# Substitutions in an antibody Fv against D-aminoacyl-tRNA deacylase

The surface covered by this antibody Fv lay across helices and neighbouring strands of D-aminoacyl-tRNA deacylase from Shewanella denitrificans. It combined hydrophobic side chains, charged groups and exposed backbone. All structures and outcomes here came from computational predictions assessed at the interface, and none was measured.

Target sequence: MIALIQRVKSASVQVDAEIVGKIDSGLLVFLGVEQQDNIEAMEKLATKVISYRIFNDENGKMNLSLKQAGGALLCVSQFTLAADTGRGLRPSFSKAATPEQANHLYEAFIDYCRLQGVETQIGRFGADMQVSLINDGPVTFNLQV

Starting Fv: VH: QVQLQESGPGLVKPSETLSLTCTVSGFSISDYFLHWVRQAPGKGLEWLGVIFYPKYTNYNTPFTSRLTISVDTSKNQFSLKLSSVTAADTAVYYCARIDSLTLDHWGQGTLVTVSS VL: EIVLTQSPDFQSVTPKEKVTITCRASQSVGTELHWYQQKPDQSPKLLIKHASTLHSGIPSRFSGSGSGTDFTLTINSLEAEDAATYYCQQRVKGLLTFGQGTKLEIK

This is the structural model for those sequences.
């Protein structure tokens, strides 16, 4: 299970020119679900995302988690993160979960983050989305479990 | 078929503990977020709390000192205990499950009356 | 805590009329606003999810719109069976909240 995370000053998702999710300061998360993923993988990844120390303290050092910084999370499903890009100029999706499994774990990831007290805004699963962001840094990590 | 069914005493004395069980079928409770909601007679819906197995709970602010939600995976059940009840706790109690990030599956509800 | 305020609290309605119910959130919820119908002595029933998506089996006379803080449930050409109480609901953080409800009665 893969989370590409970006520290943002703002982020939003539009579908058909309508904003479906928006945050100010926090994390934009692109979530990819793989075939072997389960609830335990979701829990480990979600915990890692919300606990990862990438927000600046009063001394300008990345010592705070999303929760400690009081930021929101914008979660967007991104099945192309499950691509194998290691060979050739064509991505392979042999490791990607089915749409049904991906949606289930995507929703569970969102509910888990919300349950942990993190404001979690979302995109629209399977839609043609336009994602806007201002990366704060820049700071970008690819987290996997 | 997804089904949820509340059970427990219909009458509880003031100052005692209200105890309800939700028995579920058609899914494993370890894979889902499970909720309790109540409705006082003639009033609106009031969310009580949520559990995600094995150990995470979140309770509505007025209930944090009196409410316990727990899970028994061997019986495919989750339970509600509300201590120190008063007449204000008289309500229909519902258990519910999340689907599509919504409360899509509800039990039929059980009325609990707090009276001496 | 995110407070949801519905309007009106009560409305007496005539069959075939267009009915509009509003829900205002105290802070932005994106499109994470859901609508439920509750008939007397019944459990709540999901109508609309994610502000505008009709739940499976719900008649097309029901529709939802809005994003951010202002949301609308519309019943186009009301039917007698639509006499019920309607609730909006959100959970974008740890706490789940309902609106206070809007009761529709047939006149």
């Amino acid at each position: 299970m893969i989370a590409l995370i970006q520290r943002v000053k703002s982020a939003s998702v539009q579908v058909d020119a309508e904003i479906v999710g928006k945050i100010d300061s926090g994390l934009l998360v692109f979530l990819g679900v793989e075939q072997q993923d389960n609830i335990e993988a979701m829990e480990k990844l979600a915990t890692k995302v919300i606990s990862y120390r990438i927000f600046n303290d009063e001394n300008g050092k990345m010592n705070l988690s999303l929760k400690q910084a009081g930021g929101a999370l914008l979660c967007v499903s991104q099945f192309t993160l499950a691509a194998d890009t290691g060979r050739g100029l064509r991505p392979s999706f042999s490791k990607a979960a089915t749409p049904e499994q991906a949606n289930h774990l995507y929703e569970a990831f969102i509910d888990y983050c919300r349950l942990q007290g993190v404001e979690t805004q979302i995109g629209r699963f399977g839609a043609d989305m336009q994602v806007s962001l201002i990366n704060d840094g820049p700071v970008t990590f690819n987290l996997q479990v | 078929q997804v089904q949820l069914q509340e059970s427990g005493p219909g009458l509880v004395k003031p100052s005692e503990t209200l105890s309800l069980t939700c028995t579920v079928s058609g899914f494993s409770i370890s894979d889902y977020f499970l909720h309790w909601v109540r409705q006082a007679p003639g009033k609106g819906l009031e969310w009580l709390g949520v559990i995600f197995y094995p150990k995470y709970t979140n309770y509505n602010t007025p209930f944090t000192s009196r409410l316990t939600i727990s899970v028994d995976t061997s019986k495919n059940q989750f339970s509600l205990k509300l201590s120190s009840v008063t007449a204000a706790d008289t309500a229909v109690y519902y258990c519910a499950r999340i689907d599509s990030l919504t409360l899509d599956h509800w039990g039929q509800g059980t009325l609990v009356t707090v009276s001496s | 805590e995110i407070v949801l305020t519905q309007s009106p609290d009560f409305q007496s309605v005539t069959p075939k009329e267009k009915v509009t119910i509003t829900c205002r959130a105290s802070q932005s919820v994106g499109t994470e606003l859901h609508w439920y119908q509750q008939k007397p002595d019944q459990s709540p029933k999901l109508l609309i999810k994610h502000a505008s998506t009709l739940h499976s089996g719900i008649p097309s006379r029901f529709s939802g719109s809005g994003s951010g803080t202002d949301f609308t449930l519309t019943i186009n050409s009301l039917e007698a069976e639509d006499a019920a109480t309607y609730y909006c609901q959100q959970r974008v953080k740890g706490l789940l909240t309902f609106g206070q409800g809007t009761k529709l009665e047939i006149k």

Numbering runs sequentially along each chain. Binder residues are marked VH or VL, and unmarked residues belong to the target. Each variant was built on and compared with the baseline, the best design up to that point.

## VL T31->S and VL E32->D

In the variant with VL T31->S and VL E32->D, predicted recognition of the target was about equal to that of the starting baseline. In CDR-L1, serine kept threonine's hydrogen bonds to the backbone of target V20 and added one to R124. Aspartate kept glutamate's salt bridge with R114 and its contact with I122. The shorter side chains apparently did much the same job, and neither was carried forward.

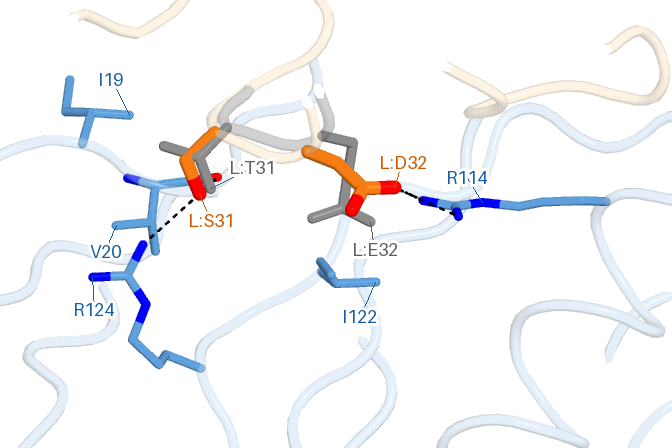
VL T31->S and VL E32->D near target V20, R114, I122 and R124, with old side chains gray, new ones orange and target residues blue. Here and below, any dashes link polar atoms that lie close in one sampled model; the text follows the consensus of the predictions, so the two can differ.

## VH F33->W

The binder was modified through VH F33->W, and its predicted affinity fell sharply. This CDR-H1 phenylalanine had rested against target D111, Y112 and L115, whereas the tryptophan variant could not be placed reliably. The larger ring may not have fitted against the helix. Phenylalanine stayed.

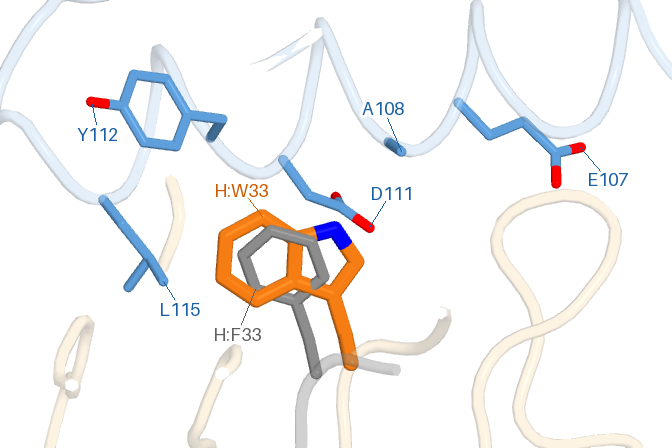
VH F33->W with target A108, D111, Y112 and L115.

## VH Y53->L

Introduced into CDR-H2, VH Y53->L improved the predicted affinity. Tyrosine had made no consistent contact, and leucine only grazed target E43. Around it, however, VH K55 gained a salt bridge and VH Y56 a hydrogen bond to E43, and VH F33 reached A108, while VH N58 lost its bond to the L115 backbone. The smaller residue probably let the loop settle against the target. This variant became the baseline.

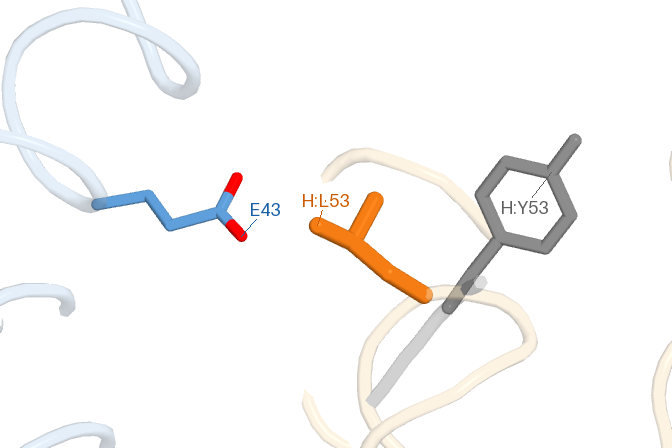
VH Y53->L beside target E43.

## VH F33->V

In the VH F33->V variant, modelled recognition was far poorer than in the baseline. The phenylalanine had covered target A108, D111, Y112 and L115, and with valine no dependable binding arrangement emerged. Both a larger and a smaller residue had now fared badly, suggesting a close requirement for the phenyl ring's size and shape. Valine was dropped.

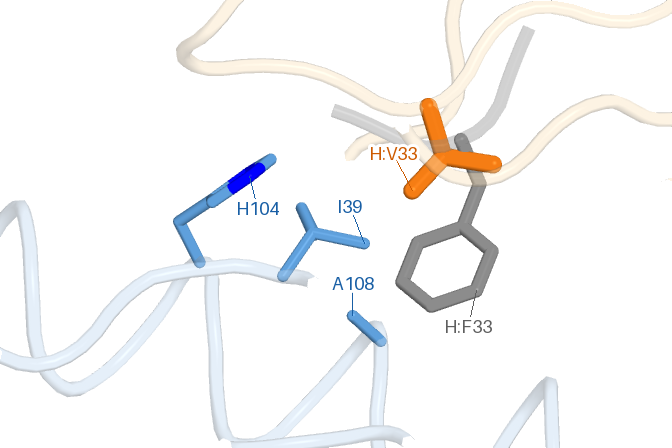
VH F33->V, with the old binder laid onto the new pose, near target I39, H104 and A108.

## VH F52->L and VL R91->D

With VH F52->L and VL R91->D made together, computed affinity rose slightly. Leucine kept contact with target I39 but exchanged M42 and Y112 for E43, which VH K55 and VH Y56 released. In CDR-L3, arginine had formed a salt bridge with D111 and a backbone hydrogen bond to R114. Aspartate instead paired with the positive charge of R114, despite lying near the negative D111. Both substitutions entered the baseline, although this comparison could not separate their effects.

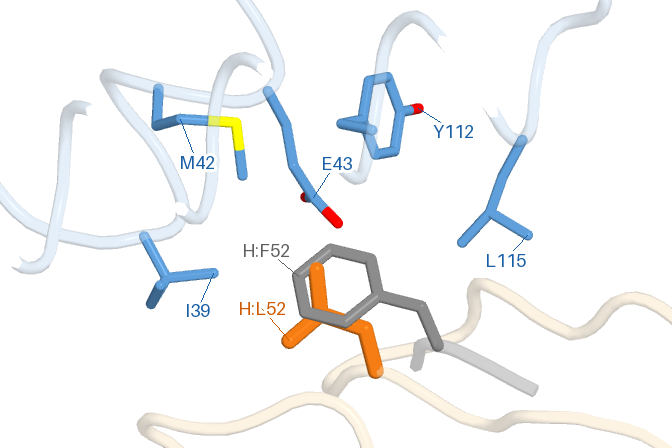
VH F52->L among target I39, M42, E43 and Y112.

## VH I98->L

Placed in CDR-H3, VH I98->L severely compromised the predicted affinity. Isoleucine had only brushed target D111, while leucine pressed against it. VL K93 gained a salt bridge with E119, and VH L52 lost contact with E43. Crowding a carboxylate with a nonpolar group may have been costly, but the contacts did not explain so large a loss. Isoleucine was retained.

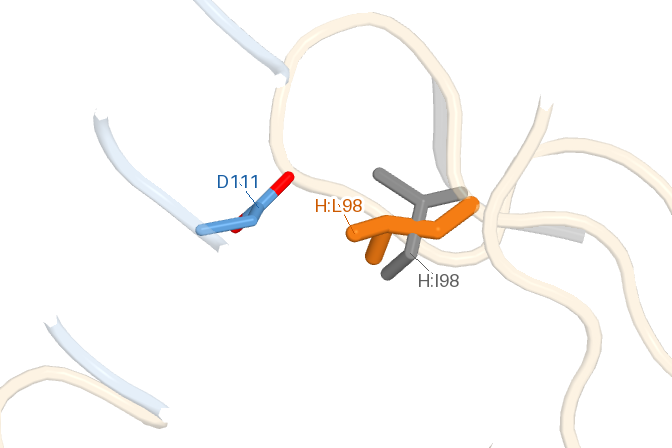
VH I98->L beside target D111.

## VL G94->K

In the VL G94->K variant, predicted recognition was much poorer than in the baseline. Lysine preserved glycine's main-chain hydrogen bond with target R114 and added contact with G117, while neighbouring VL K93 lost contact with E119. These modest changes left the size of the drop unexplained, and the substitution was not kept.

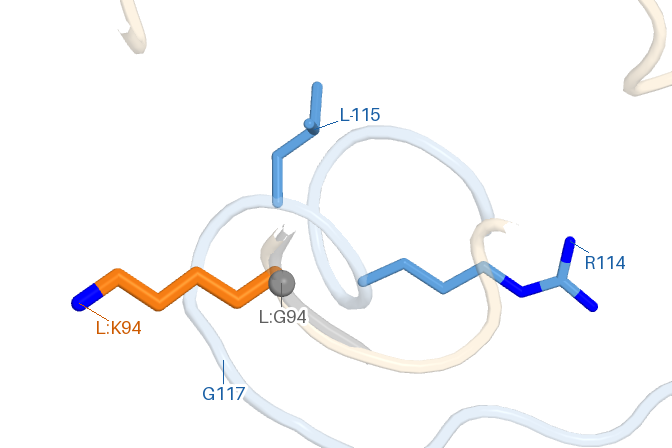
VL G94->K with target R114, L115 and G117.

## VH N58->G and VL E32->S

The binder received VH N58->G and VL E32->S, and its expected affinity fell slightly. Glycine removed asparagine's hydrogen bond to the target L115 backbone. Serine replaced the salt bridge to R114 with a hydrogen bond and no longer reached I122. New contacts, including VH W47 with L115 and VL G30 with Q121, may have cushioned these losses. The baseline stood.

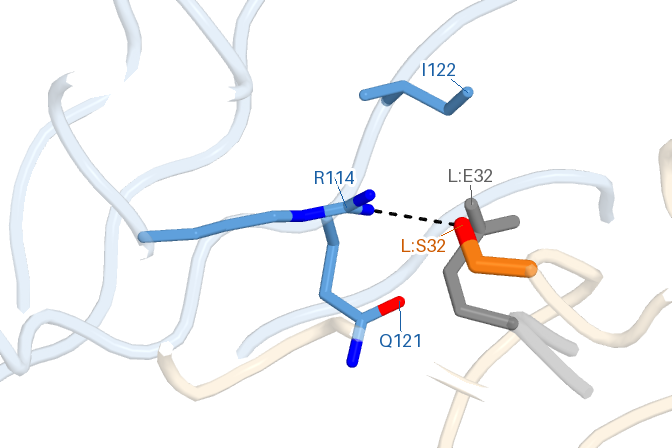
VL E32->S near target R114, Q121 and I122.

## VH I98->K and VL G30->L

Introduced together, VH I98->K and VL G30->L roughly conserved the predicted affinity. Both original residues had made only marginal contact. Lysine now formed a salt bridge with target D111, and leucine lay against Q121. In exchange, VL D91 lost its salt bridge with R114, VL T31 its side-chain bond to V20, and VL E32 its contact with I122. Gains and losses appeared to cancel, and neither substitution was adopted.

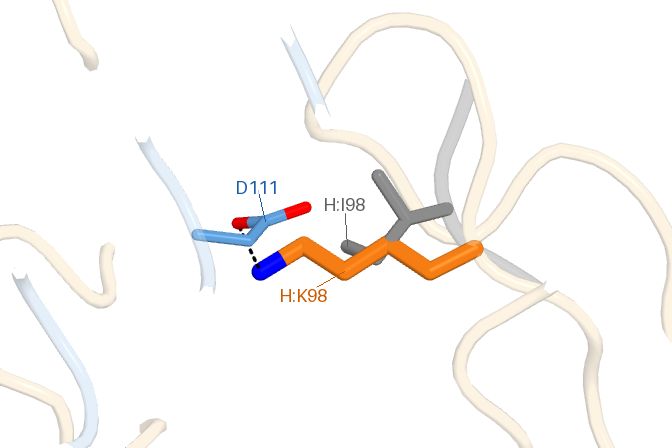
VH I98->K beside target D111.

## VH L52->F

In the VH L52->F variant, computed recognition was slightly improved over the baseline. Leucine had touched target I39 and E43. The restored ring spanned I39, M42 and Y112, a hydrophobic patch that plausibly suited its broader face, and VH Y56 regained its hydrogen bond to E43. This became the baseline. Because it differed from the earlier VH Y53->L design only by VL R91->D, the gain from the VH F52->L and VL R91->D pair could now be traced to the aspartate.

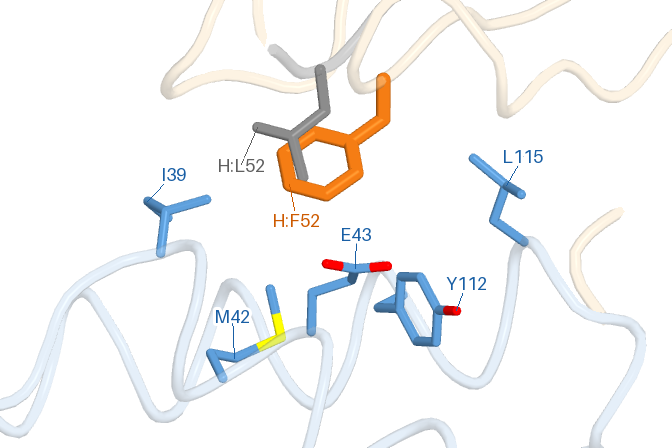
VH L52->F among target I39, M42, E43 and Y112.

## VL T31->V and VL E32->A

CDR-L1 was modified through VL T31->V and VL E32->A, and predicted affinity fell. Valine kept the main-chain pairing with target V20 but lacked the hydroxyl that had also bonded to that backbone. Alanine gave up the R114 salt bridge and the I122 contact. Either substitution could have caused the decline, and both were discarded.

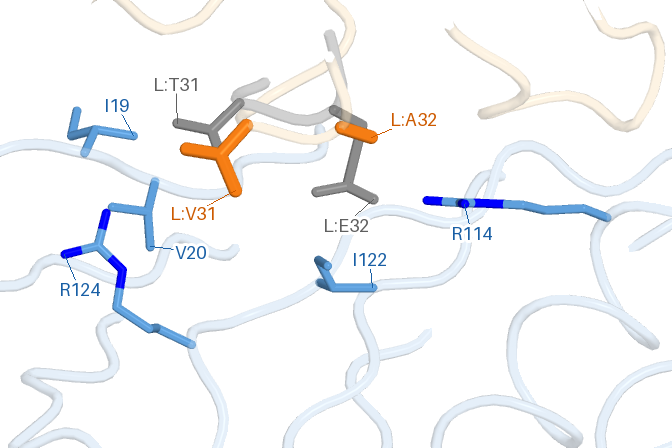
VL T31->V and VL E32->A with target V20, R114 and I122.

## VH L53->Y

The reversion VH L53->Y greatly compromised the modelled affinity. In this baseline leucine lay against target I39 and E43, whereas tyrosine scarcely reached E43. VH Y56 also lost its hydrogen bonds to E43 and Y112. This supported the inference that a bulky ring here disturbed the seating of CDR-H2. Leucine stayed.

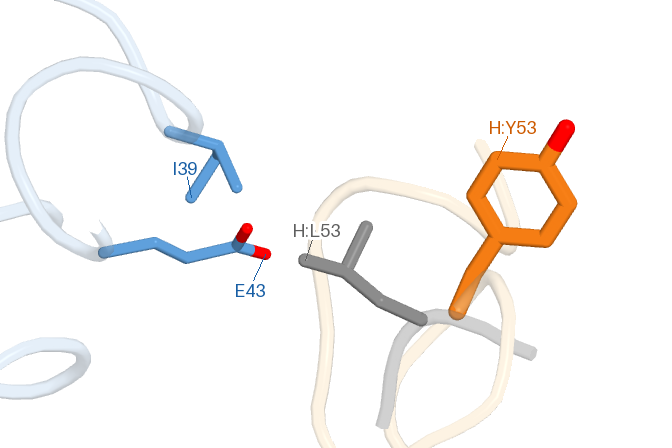
VH L53->Y near target I39 and E43.

## VL H50->I and VL K93->Y

In the variant with VL H50->I and VL K93->Y, predicted recognition was far poorer than in the baseline. Isoleucine in CDR-L2 skimmed target I122 as histidine had, and tyrosine met E119 as lysine had. However, VL V92 lost its main-chain hydrogen bond with T120. That loss, or the removal of a positive charge beside E119, may have mattered, but neither substitution was tested alone. The pair was dropped.

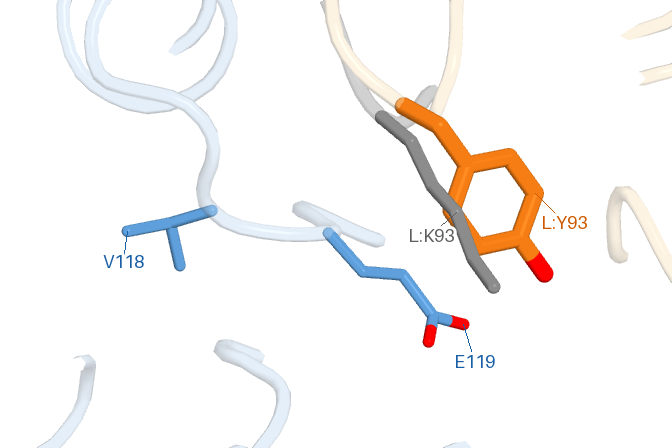
VL K93->Y beside target V118 and E119.

## VL G94->K with VH F52 present

The binder was again modified through VL G94->K, and its predicted affinity held about steady. In this baseline glycine made only faint contact with target R114 and L115. Lysine restored the main-chain bond to R114 and touched G117, this time without costing VL K93 its E119 contact. The two backgrounds differed only at VH position 52, suggesting that tolerance depended on how the whole Fv sat. Glycine was retained.

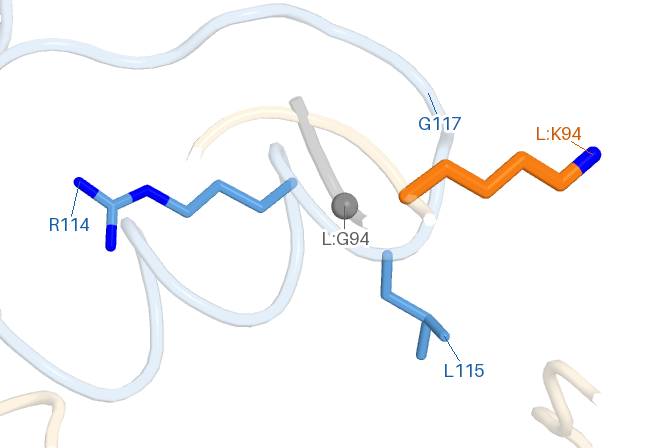
VL G94->K near target R114, L115 and G117.

## VL E32->I

Introduced alone, VL E32->I left the expected affinity about the same. Glutamate's salt bridge with target R114 and contact with I122 gave way to nonpolar contact with R114 and Q121, while VL H50 moved against I122. The charge therefore seemed dispensable when enough packing replaced it. The baseline was unchanged.

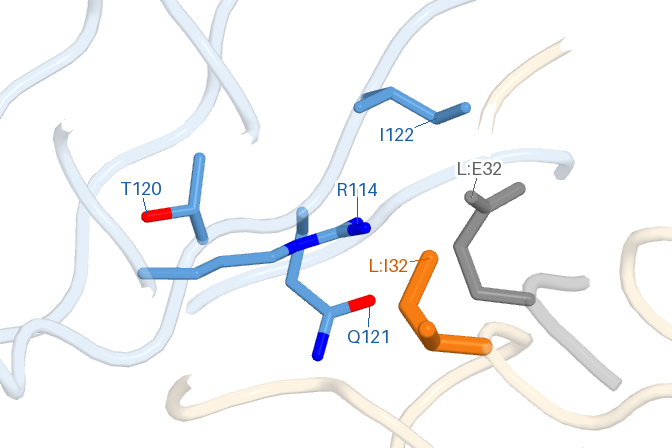
VL E32->I with target R114, T120, Q121 and I122.

## VH Y56->R

In the VH Y56->R variant, computed recognition was poorer than in the baseline. Tyrosine had hydrogen-bonded to target E43 and Y112 while lying against both and against L115. Arginine formed a salt bridge with E43 and still touched Y112, but lost L115, as did VH F33. The charge pair apparently could not replace the combination of ring and hydroxyl, and tyrosine stayed.

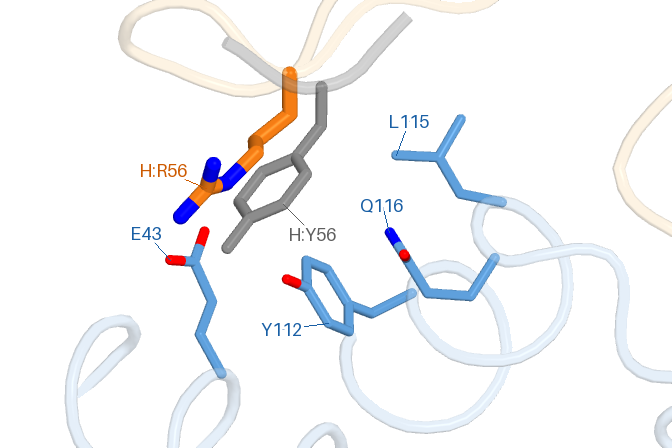
VH Y56->R among target E43, Y112, L115 and Q116.

## VL V29->Q

The binder was altered through VL V29->Q, and its predicted affinity hardly moved. Like valine, glutamine made only glancing contact with target Q121. VL S28 gained a backbone hydrogen bond to Q121, and VH L53 lost contact with E43. The side chain seemed peripheral to the interface, and the substitution was not carried forward.

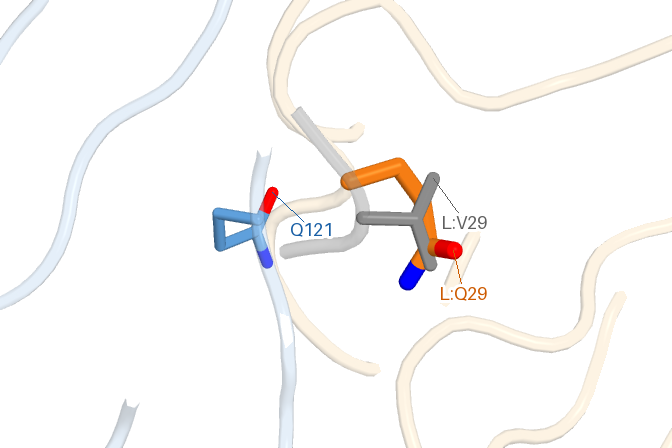
VL V29->Q beside target Q121.

## The final design: VH Y53->L and VL R91->D

The best design was the baseline established by restoring VH F52. It differed from the start only by VH Y53->L and VL R91->D, had a confidently modelled interface, and was predicted to bind far better.

Final Fv: VH: QVQLQESGPGLVKPSETLSLTCTVSGFSISDYFLHWVRQAPGKGLEWLGVIFLPKYTNYNTPFTSRLTISVDTSKNQFSLKLSSVTAADTAVYYCARIDSLTLDHWGQGTLVTVSS VL: EIVLTQSPDFQSVTPKEKVTITCRASQSVGTELHWYQQKPDQSPKLLIKHASTLHSGIPSRFSGSGSGTDFTLTINSLEAEDAATYYCQQDVKGLLTFGQGTKLEIK

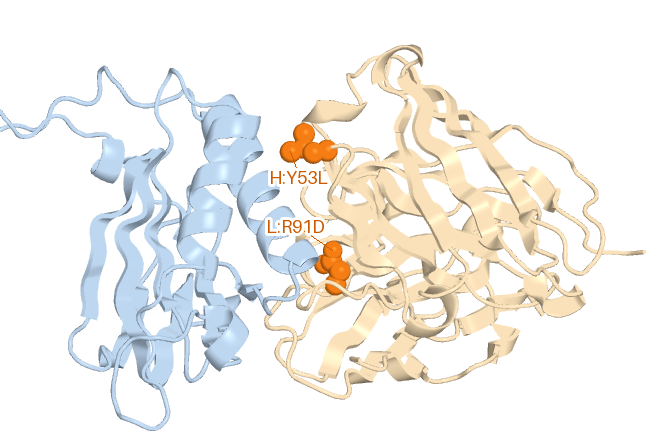
The whole final complex, with the target pale blue, the binder pale orange and the side chains from VH Y53->L and VL R91->D as orange spheres.

## What this target wanted from a binder

On the helices, the predictions favored closely fitted hydrophobic and aromatic side chains. VH F33 covered target A108, D111, Y112 and L115, VH F52 covered I39, M42 and Y112, and VH Y56 combined ring contact with hydrogen bonds to E43 and Y112. Leucine suited VH position 53 better than tyrosine in both backgrounds examined.

Around target R114, they favored aspartate over arginine at VL position 91, even with D111 nearby, while VL position 32 accepted either glutamate or isoleucine. Along the strands, the best design kept the backbone hydrogen bonds of VL T31 with V20 and VL V92 with T120, although their individual value was not isolated.

The predictions argued against tryptophan or valine at VH position 33, arginine at VH position 56 and leucine at VH position 98. They also disfavored stripping the polar groups from VL T31 and VL E32 together, and combining VL H50->I with VL K93->Y. Glycine remained the safer choice at VL position 94, where lysine was neutral at best.